Variants of a minibinder against a bacterial HPt domain-containing protein

The starting design was a helical minibinder of 84 residues, modelled against an HPt domain-containing protein from bacteria. All structures and binding effects were computed rather than measured.

Target sequence: MNFKVLGDKLGLDEDEYRELVSLFLDTGRADYALLKTAFSAGDARQVARRAHTINGAAGNMGIVNVHELAKRIERAAAENQLDSVSADVETLRELFDDIAGCVHA

Starting design: SHYPEYMAKIDWFKEDLKDDPDTNAASPFLLFMYQNTKLAKKLLKDEEKKKEGEEILKKIKDYLEANKEKYKNHPLFNKLMKFA

Computed backbone of the complex, before any changes:
Amino acid sequence: MNFKVLGDKLGLDEDEYRELVSLFLDTGRADYALLKTAFSAGDARQVARRAHTINGAAGNMGIVNVHELAKRIERAAAENQLDSVSADVETLRELFDDIAGCVHA
Amino acid sequence: SHYPEYMAKIDWFKEDLKDDPDTNAASPFLLFMYQNTKLAKKLLKDEEKKKEGEEILKKIKDYLEANKEKYKNHPLFNKLMKFA
């Protein structure tokens, strides 16, 4: 992730954007935990709801990979196709871990 | 003008939250409001966009005050109340 480039797109300097990424991770990991619980329970409605929230938050931050992946999970859940996105749910966790690594570095 | 775009996004998040009993579900919306507070403060420093910044910040402050009791124990809400 290039925090200066992403921040510039939102009218924020790098330090301002980096602070928002930390807040995004705090809320996004909580939402992901709820998404994962719902996915394991086969609760497509809750998966769609949690993915929708992650989709919206990531889109507003300009975090395109999380935004697009969450959008794909949301669509599949809305169509009752949870079996088609098992890999996507795991990739979403990996993307959050990658972002956390970037902030820590 | 950024004002119509910000308000449309706020309304989109509010629709997500209207029937949710879980205050943690408000976290992405509160993050979005934190982001817009930072932007509004930057707009206040631009002579041509100062009025737009003031309008955005007023709407954020009004919402926070109106929902103070609902989110009083939410850490991000408390950080936003101090920042705005």

Binder helix 2 lay across the target's helices. Its S27 rested on target T27, P28 on target T53 and A57, and F32 on target N60. Binder L31, Y34 and Q35 covered a hydrophobic patch formed by target L20, L23 and F24, while binder K38 and K42 made salt bridges to target E19 and E16, respectively. Binder W12 and D16 in helix 1 met target H52, loop residues D20 and D22 paired with target R49 and R50, and L76 and K79 in helix 4 leaned on target L23.

Each variant carried binder mutations made on the reference, meaning the best design so far, initially the starting design.

Predicted affinity for the K42Q variant went down. In the reference, K42 lay against target L12 and paired with target E16. Glutamine has no charge to sustain that salt bridge, a plausible cause, although the variant could not be placed reliably on the target. K42 was kept.

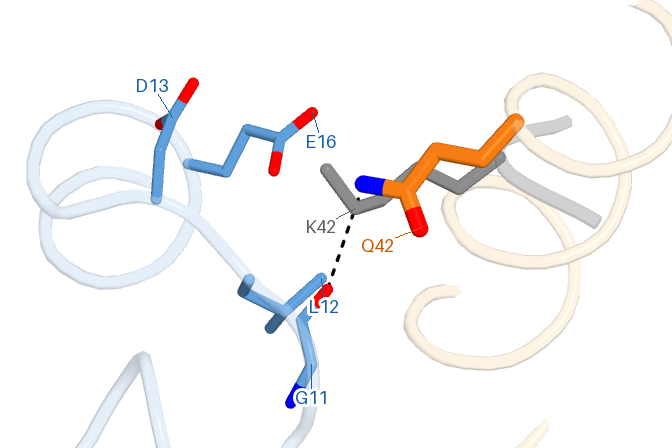
K42Q near target G11, L12, D13 and E16, with the old side chain in gray, the new one in orange and target residues in blue. Throughout, dashed lines are the polar contacts of just the one model drawn; the discussion ignores those that don't recur across predictions.

Versus the reference, P28R/L31F was predicted to bind worse. P28 had sat against target T53 and A57, and L31 against target L23 and F24. Both replacements are bulkier and may have crowded these sites, but there was no trustworthy model of the complex to check this. Neither was kept.

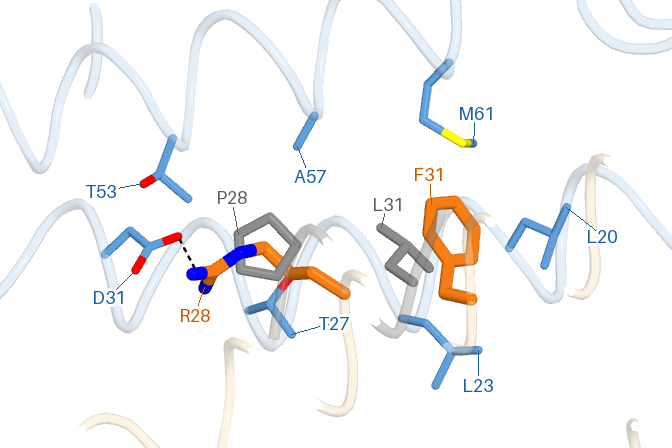
P28R/L31F with target L20, L23, T27, T53 and A57.

Once F32E/L39Y was in the sequence, computed affinity was lower. F32 had rested on target N60, and L39, further along helix 2, grazed target L10, G11 and L12. Trading an aromatic ring for a carboxylate could have cost packing, but the binding mode was uncertain and either mutation might have been responsible. The reference stood.

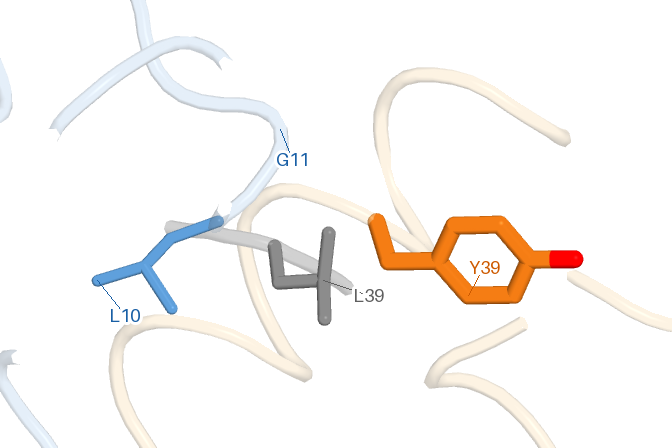
L39Y beside target L10 and G11.

The D20T/K79V variant's affinity was estimated to be lower than that of the reference. Threonine removed the charge that had paired with target R49, and valine shortened the side chain that had reached target L23. Either could have mattered, though the new contacts could not be established. The pair was dropped.

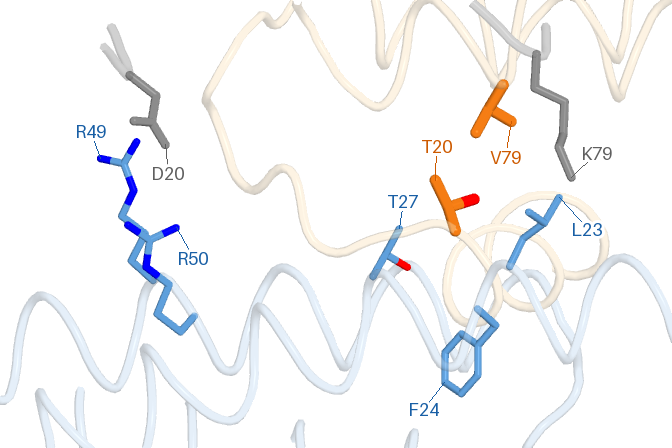
D20T/K79V laid onto the reference pose, with target L23, F24, T27, R49 and R50.

The binder was altered by K9S, and its predicted grip on the target loosened. K9, in helix 1, had only brushed target N60, and the serine variant gave no dependable pose. So faint a contact did not explain the loss. K9 stayed.

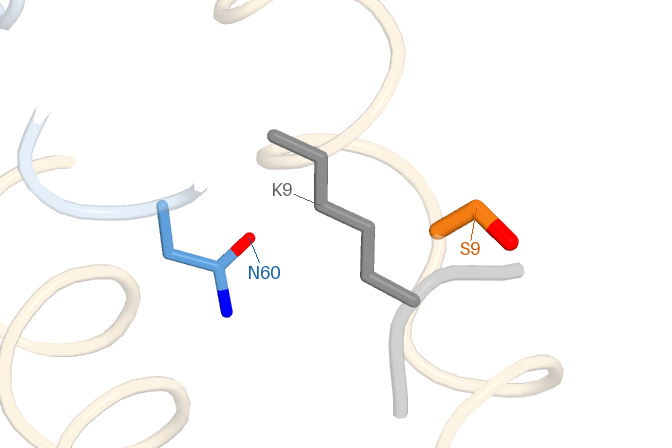
K9S beside target N60.

Predicted affinity for the S27H/K38F variant went up sharply. H27 kept serine's packing on target T27 and added a hydrogen bond to target D31, presumably through its longer reach. F38 gave up the salt bridge to target E19 but lay against target L12, E16 and E19, whose side-chain carbons can support a ring. Elsewhere, binder K9 gained a hydrogen bond to target N60, binder Q35 bonded to the backbone of target L10, and binder L39 settled on target L12. The credit could not be divided between the mutations, and this variant became the reference.

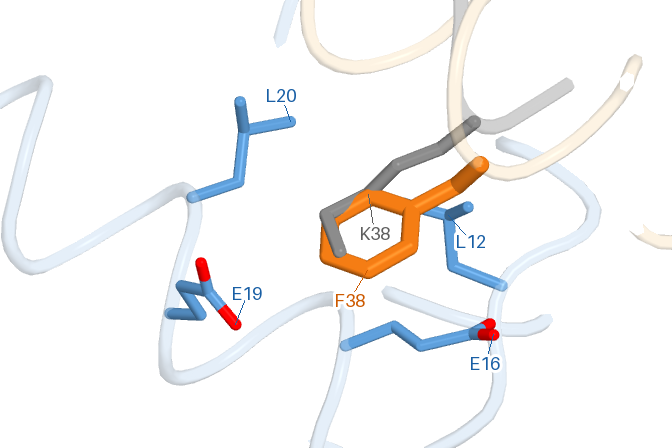
K38F with target L12, E16, E19 and L20.

Against this reference, Y34K/Q35L was predicted to bind far worse. K34 replaced tyrosine's hydrogen bond and packing at target E19 with a salt bridge, and still touched target L20 and L23. L35 retained glutamine's packing but could not hydrogen bond to the backbone of target L10. Loss of the ring, the amide or both apparently outweighed new contacts from binder L31 to target A57 and binder K79 to target D26. The variant was set aside.

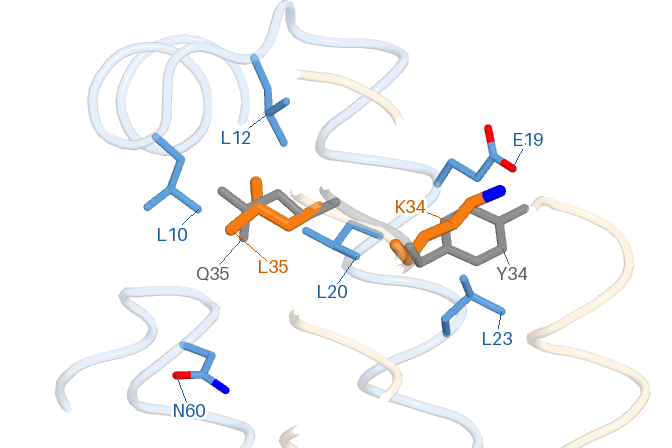
Y34K/Q35L with target L10, L12, E19, L20 and L23.

With F13Y/H27N in the sequence, computed affinity was essentially unchanged. In helix 1, the Y13 hydroxyl turned a glancing contact with target N60 into a hydrogen bond. N27 matched histidine's packing on target T27 and its bond to target D31, suggesting that an amide could do the same job. A salt bridge also appeared between binder K79 and target D26. The reference was retained.

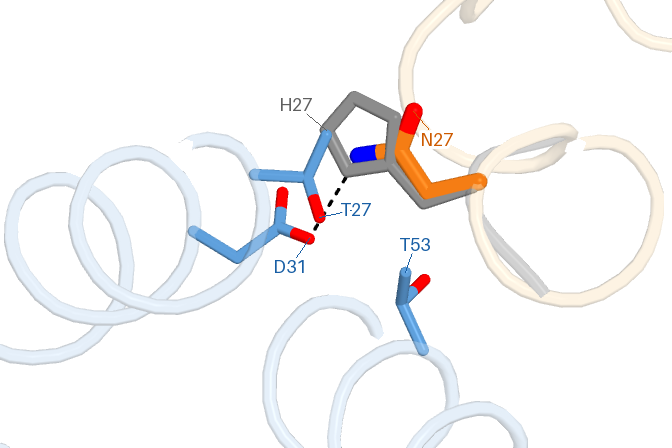
H27N with target T27, D31 and T53.

The P28T variant's affinity was estimated to be far below that of the reference. Proline had nestled against target T53, G56 and A57. Threonine still touched G56 and A57, but met T53 through a hydrogen bond to its backbone instead. Further away, binder Q35 lost its hold on target L10 and binder L76 left target T27, although binder K42 gained packing on target L12. The compact, rigid proline ring probably helped seat the helix against these small residues. P28 stayed.

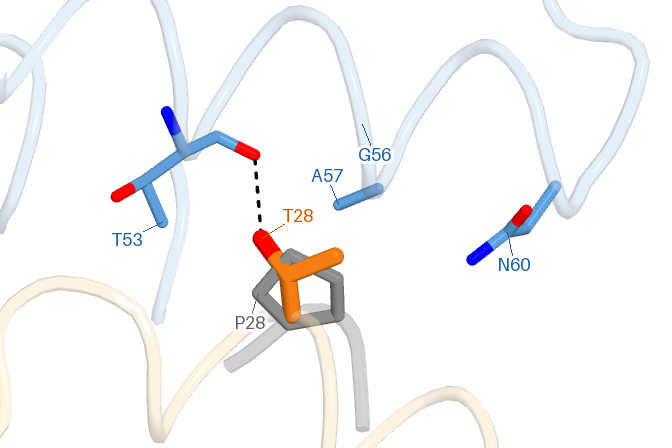
P28T with target T53, G56, A57 and N60.

The binder was altered by D16K/L39I, which tightened its modelled grip. Position 16 made no persistent target contact in this comparison, as either aspartate or lysine. L39 had rested on target G11 and L12, whereas I39 only skimmed that region. The gains lay elsewhere, with binder H27 reaching target T53 and binder L31 reaching target L20. A small change in seating may have helped, but neither mutation was isolated. Both were carried into the new reference.

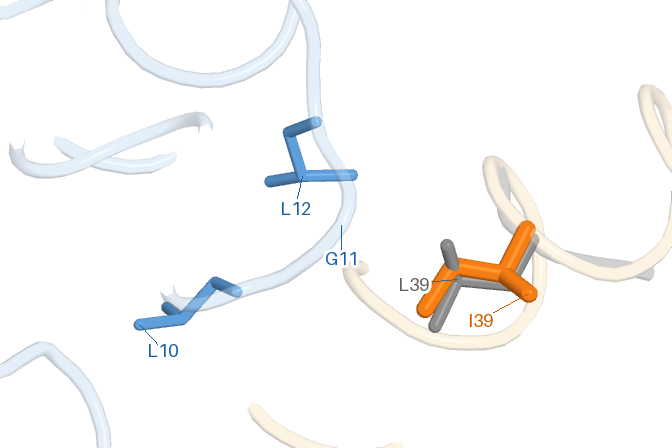
L39I beside target L10, G11 and L12.

Predicted affinity for the N36L variant went up. Neither asparagine nor leucine at this helix 2 position held a lasting contact with the target, so the contacts offered no explanation. Leucine favors helices more than asparagine does and might have steadied the main binding helix. This variant became the reference.

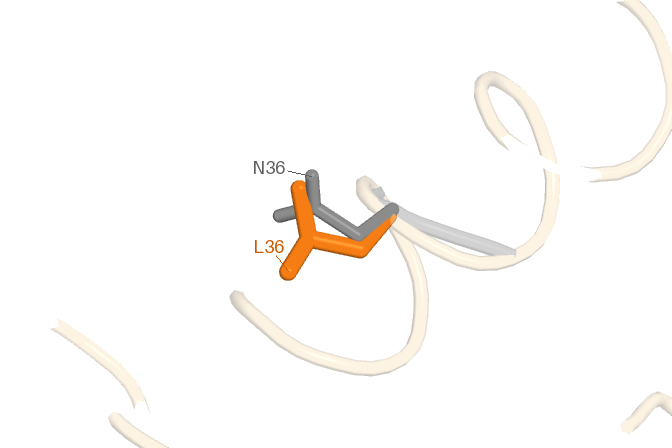
N36L, with no target residue close enough to be drawn.

Versus the reference, F13Q/I39Y was expected to bind worse. F13 had lightly touched target N60, and I39 the target's L10 to L12 stretch, but neither replacement engaged the target consistently. Binder L31 lost its packing on target L20, and binder K16 lost a hydrogen bond to target H52 that it made in the current reference. The harm may therefore have been indirect. Neither mutation was kept.

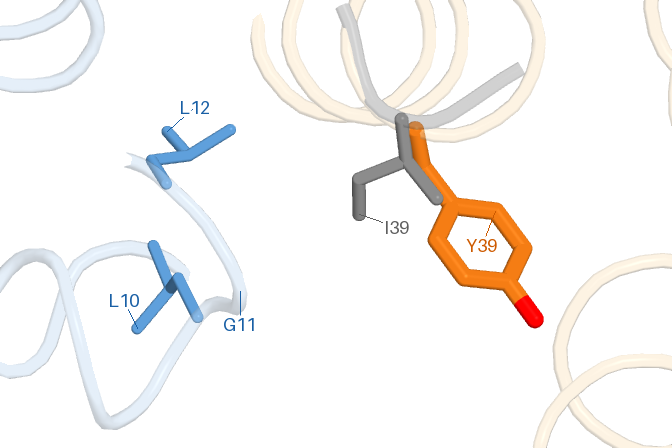
I39Y beside target L10, G11 and L12.

Once N24S/F38N was in place, predicted affinity was about the same. In helix 2, S24 exchanged asparagine's faint contacts for a hydrogen bond to target R50. The smaller N38 still lay on target L12 and E16 but no longer on E19. Binder I39 gained packing on target G11, while binder Q35 lost it on target L20. Gains and losses may have cancelled, or the ring at 38 may have been dispensable. The reference stood.

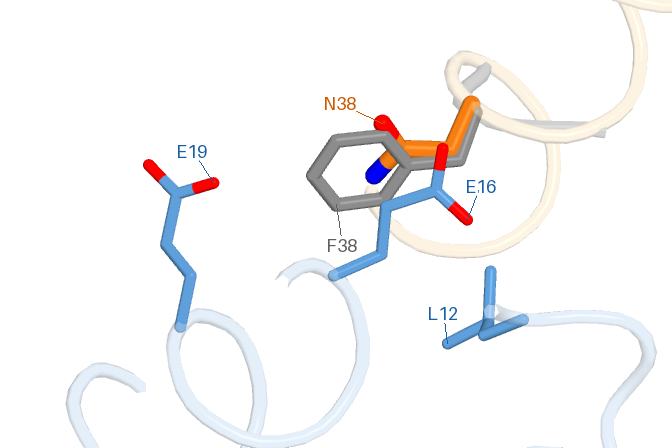
F38N with target L12, E16 and E19.

The K9L/I39F variant's affinity was estimated to be lower than the reference's. Leucine could not make lysine's hydrogen bond to target N60, and F39 gave up isoleucine's light touch on target L10, G11 and L12. Binder L31 also left target L20, and binder Q35 lost its bond to the target L10 backbone. The result echoed the earlier variants that removed K9 or put a ring at 39, so both mutations were suspect. They were discarded.

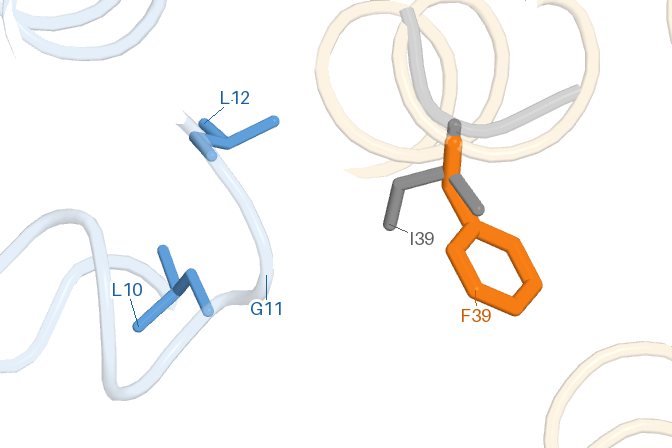
I39F beside target L10, G11 and L12.

The binder was again altered by F13Y/H27N, now with K16, L36 and I39 present, and its predicted grip stayed much as it was. Y13 once more bonded to target N60, and N27 held target T27 and D31, though it lacked histidine's packing on target T53. The backbone of binder P28 gained a hydrogen bond to target N60, while binder L31 lost target L20. Added polar contacts seemed to balance lost packing, and the reference was unchanged.

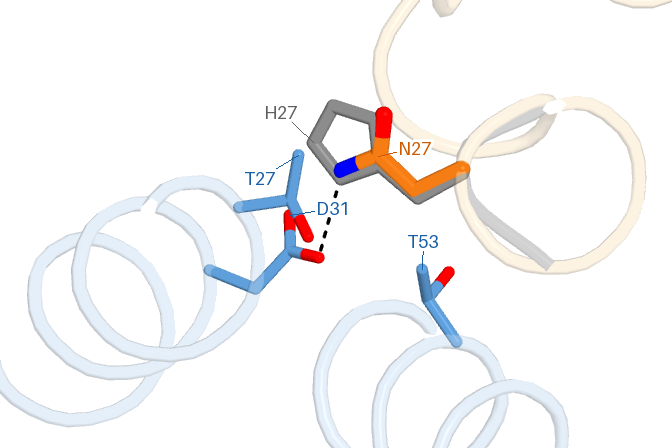
H27N beside target T27, D31 and T53.

Predicted affinity for the F38Y/K79I variant stayed about level. Y38 preserved the ring's packing on target L12 and E16, and met target E19 with a hydrogen bond instead. In helix 4, I79 only grazed target L23, where the longer lysine had rested, and binder Q35 lost contact with target L20. These changes were presumably minor or offsetting. The pair was not adopted.

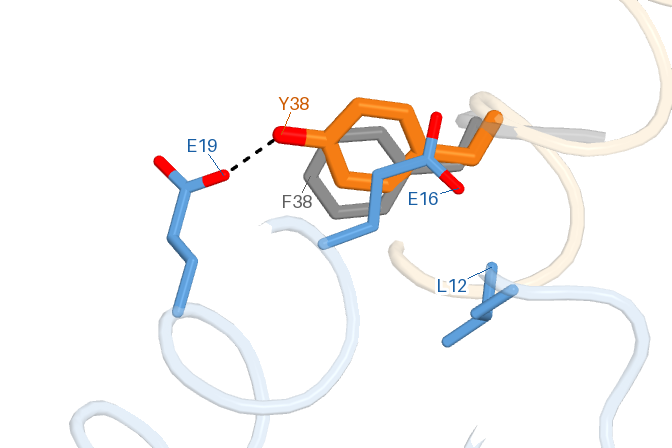
F38Y with target L12, E16 and E19.

Compared with the reference, H27R/P28A was predicted to bind worse. R27 lay against target T27 and D31, with a hydrogen bond to the T27 backbone and a salt bridge to D31, but left target T53. A28 touched only target A57, giving up T53 and G56, and binder L31 lost target L20. Given the P28T result, removing proline was the likelier cause, although arginine was not tested alone here. The reference was kept.

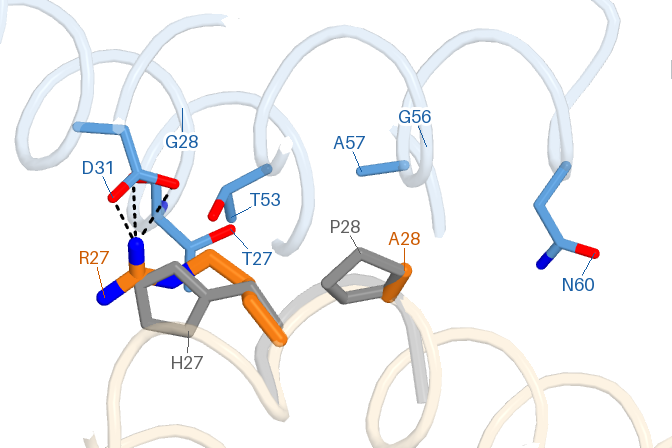
H27R/P28A with target T27, D31, T53, G56 and A57.

The best design overall was D16K/S27H/N36L/K38F/L39I. It was predicted to bind far better than the starting design, and its interface was modelled with confidence.

Final design: SHYPEYMAKIDWFKEKLKDDPDTNAAHPFLLFMYQLTFIAKKLLKDEEKKKEGEEILKKIKDYLEANKEKYKNHPLFNKLMKFA

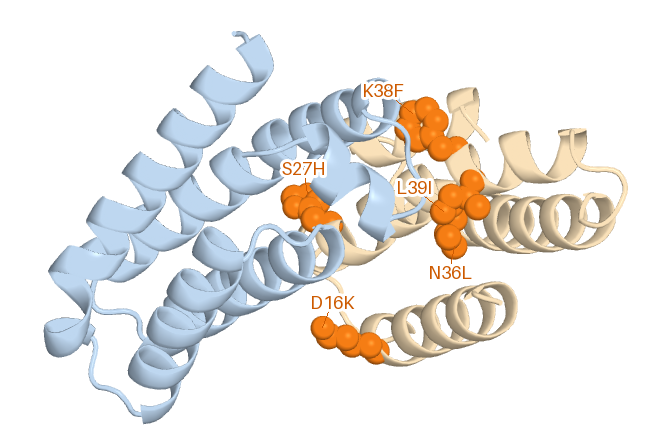
The whole final complex, with the target in pale blue, the binder in pale orange and side chains that differ from the start as orange spheres.

Taken together, the predictions favored a binder whose helix 2 fitted closely along the target. Proline at binder position 28 suited target T53, G56 and A57. Binder L31 and Y34 covered the hydrophobic patch around target L20 and L23, supported by L76 and K79 from helix 4. Binder Y34 and Q35 combined packing with hydrogen bonds to target E19 and the target L10 backbone. At binder position 27, the best-ranked designs had histidine or asparagine reaching target D31. At 38 they had an uncharged side chain lying on target L12 and E16, whether phenylalanine, tyrosine or asparagine. Leucine was preferred to asparagine at 36, despite making no lasting target contact.

Around the edge, the predictions favored complementary charges and hydrogen bond donors: binder K42 for target E16, binder D20 and D22 for target R49 and R50, and binder K9 and K16 for target N60 and H52. They disfavored replacing binder P28, removing the lysine at 9 or 42, and exchanging Y34 and Q35 together. Aromatic residues at binder position 39 also appeared only in weaker-ranked variants, though always beside another mutation. A new salt bridge or hydrogen bond did not raise predicted affinity in the variants that gave up the proline or the tyrosine and glutamine pair.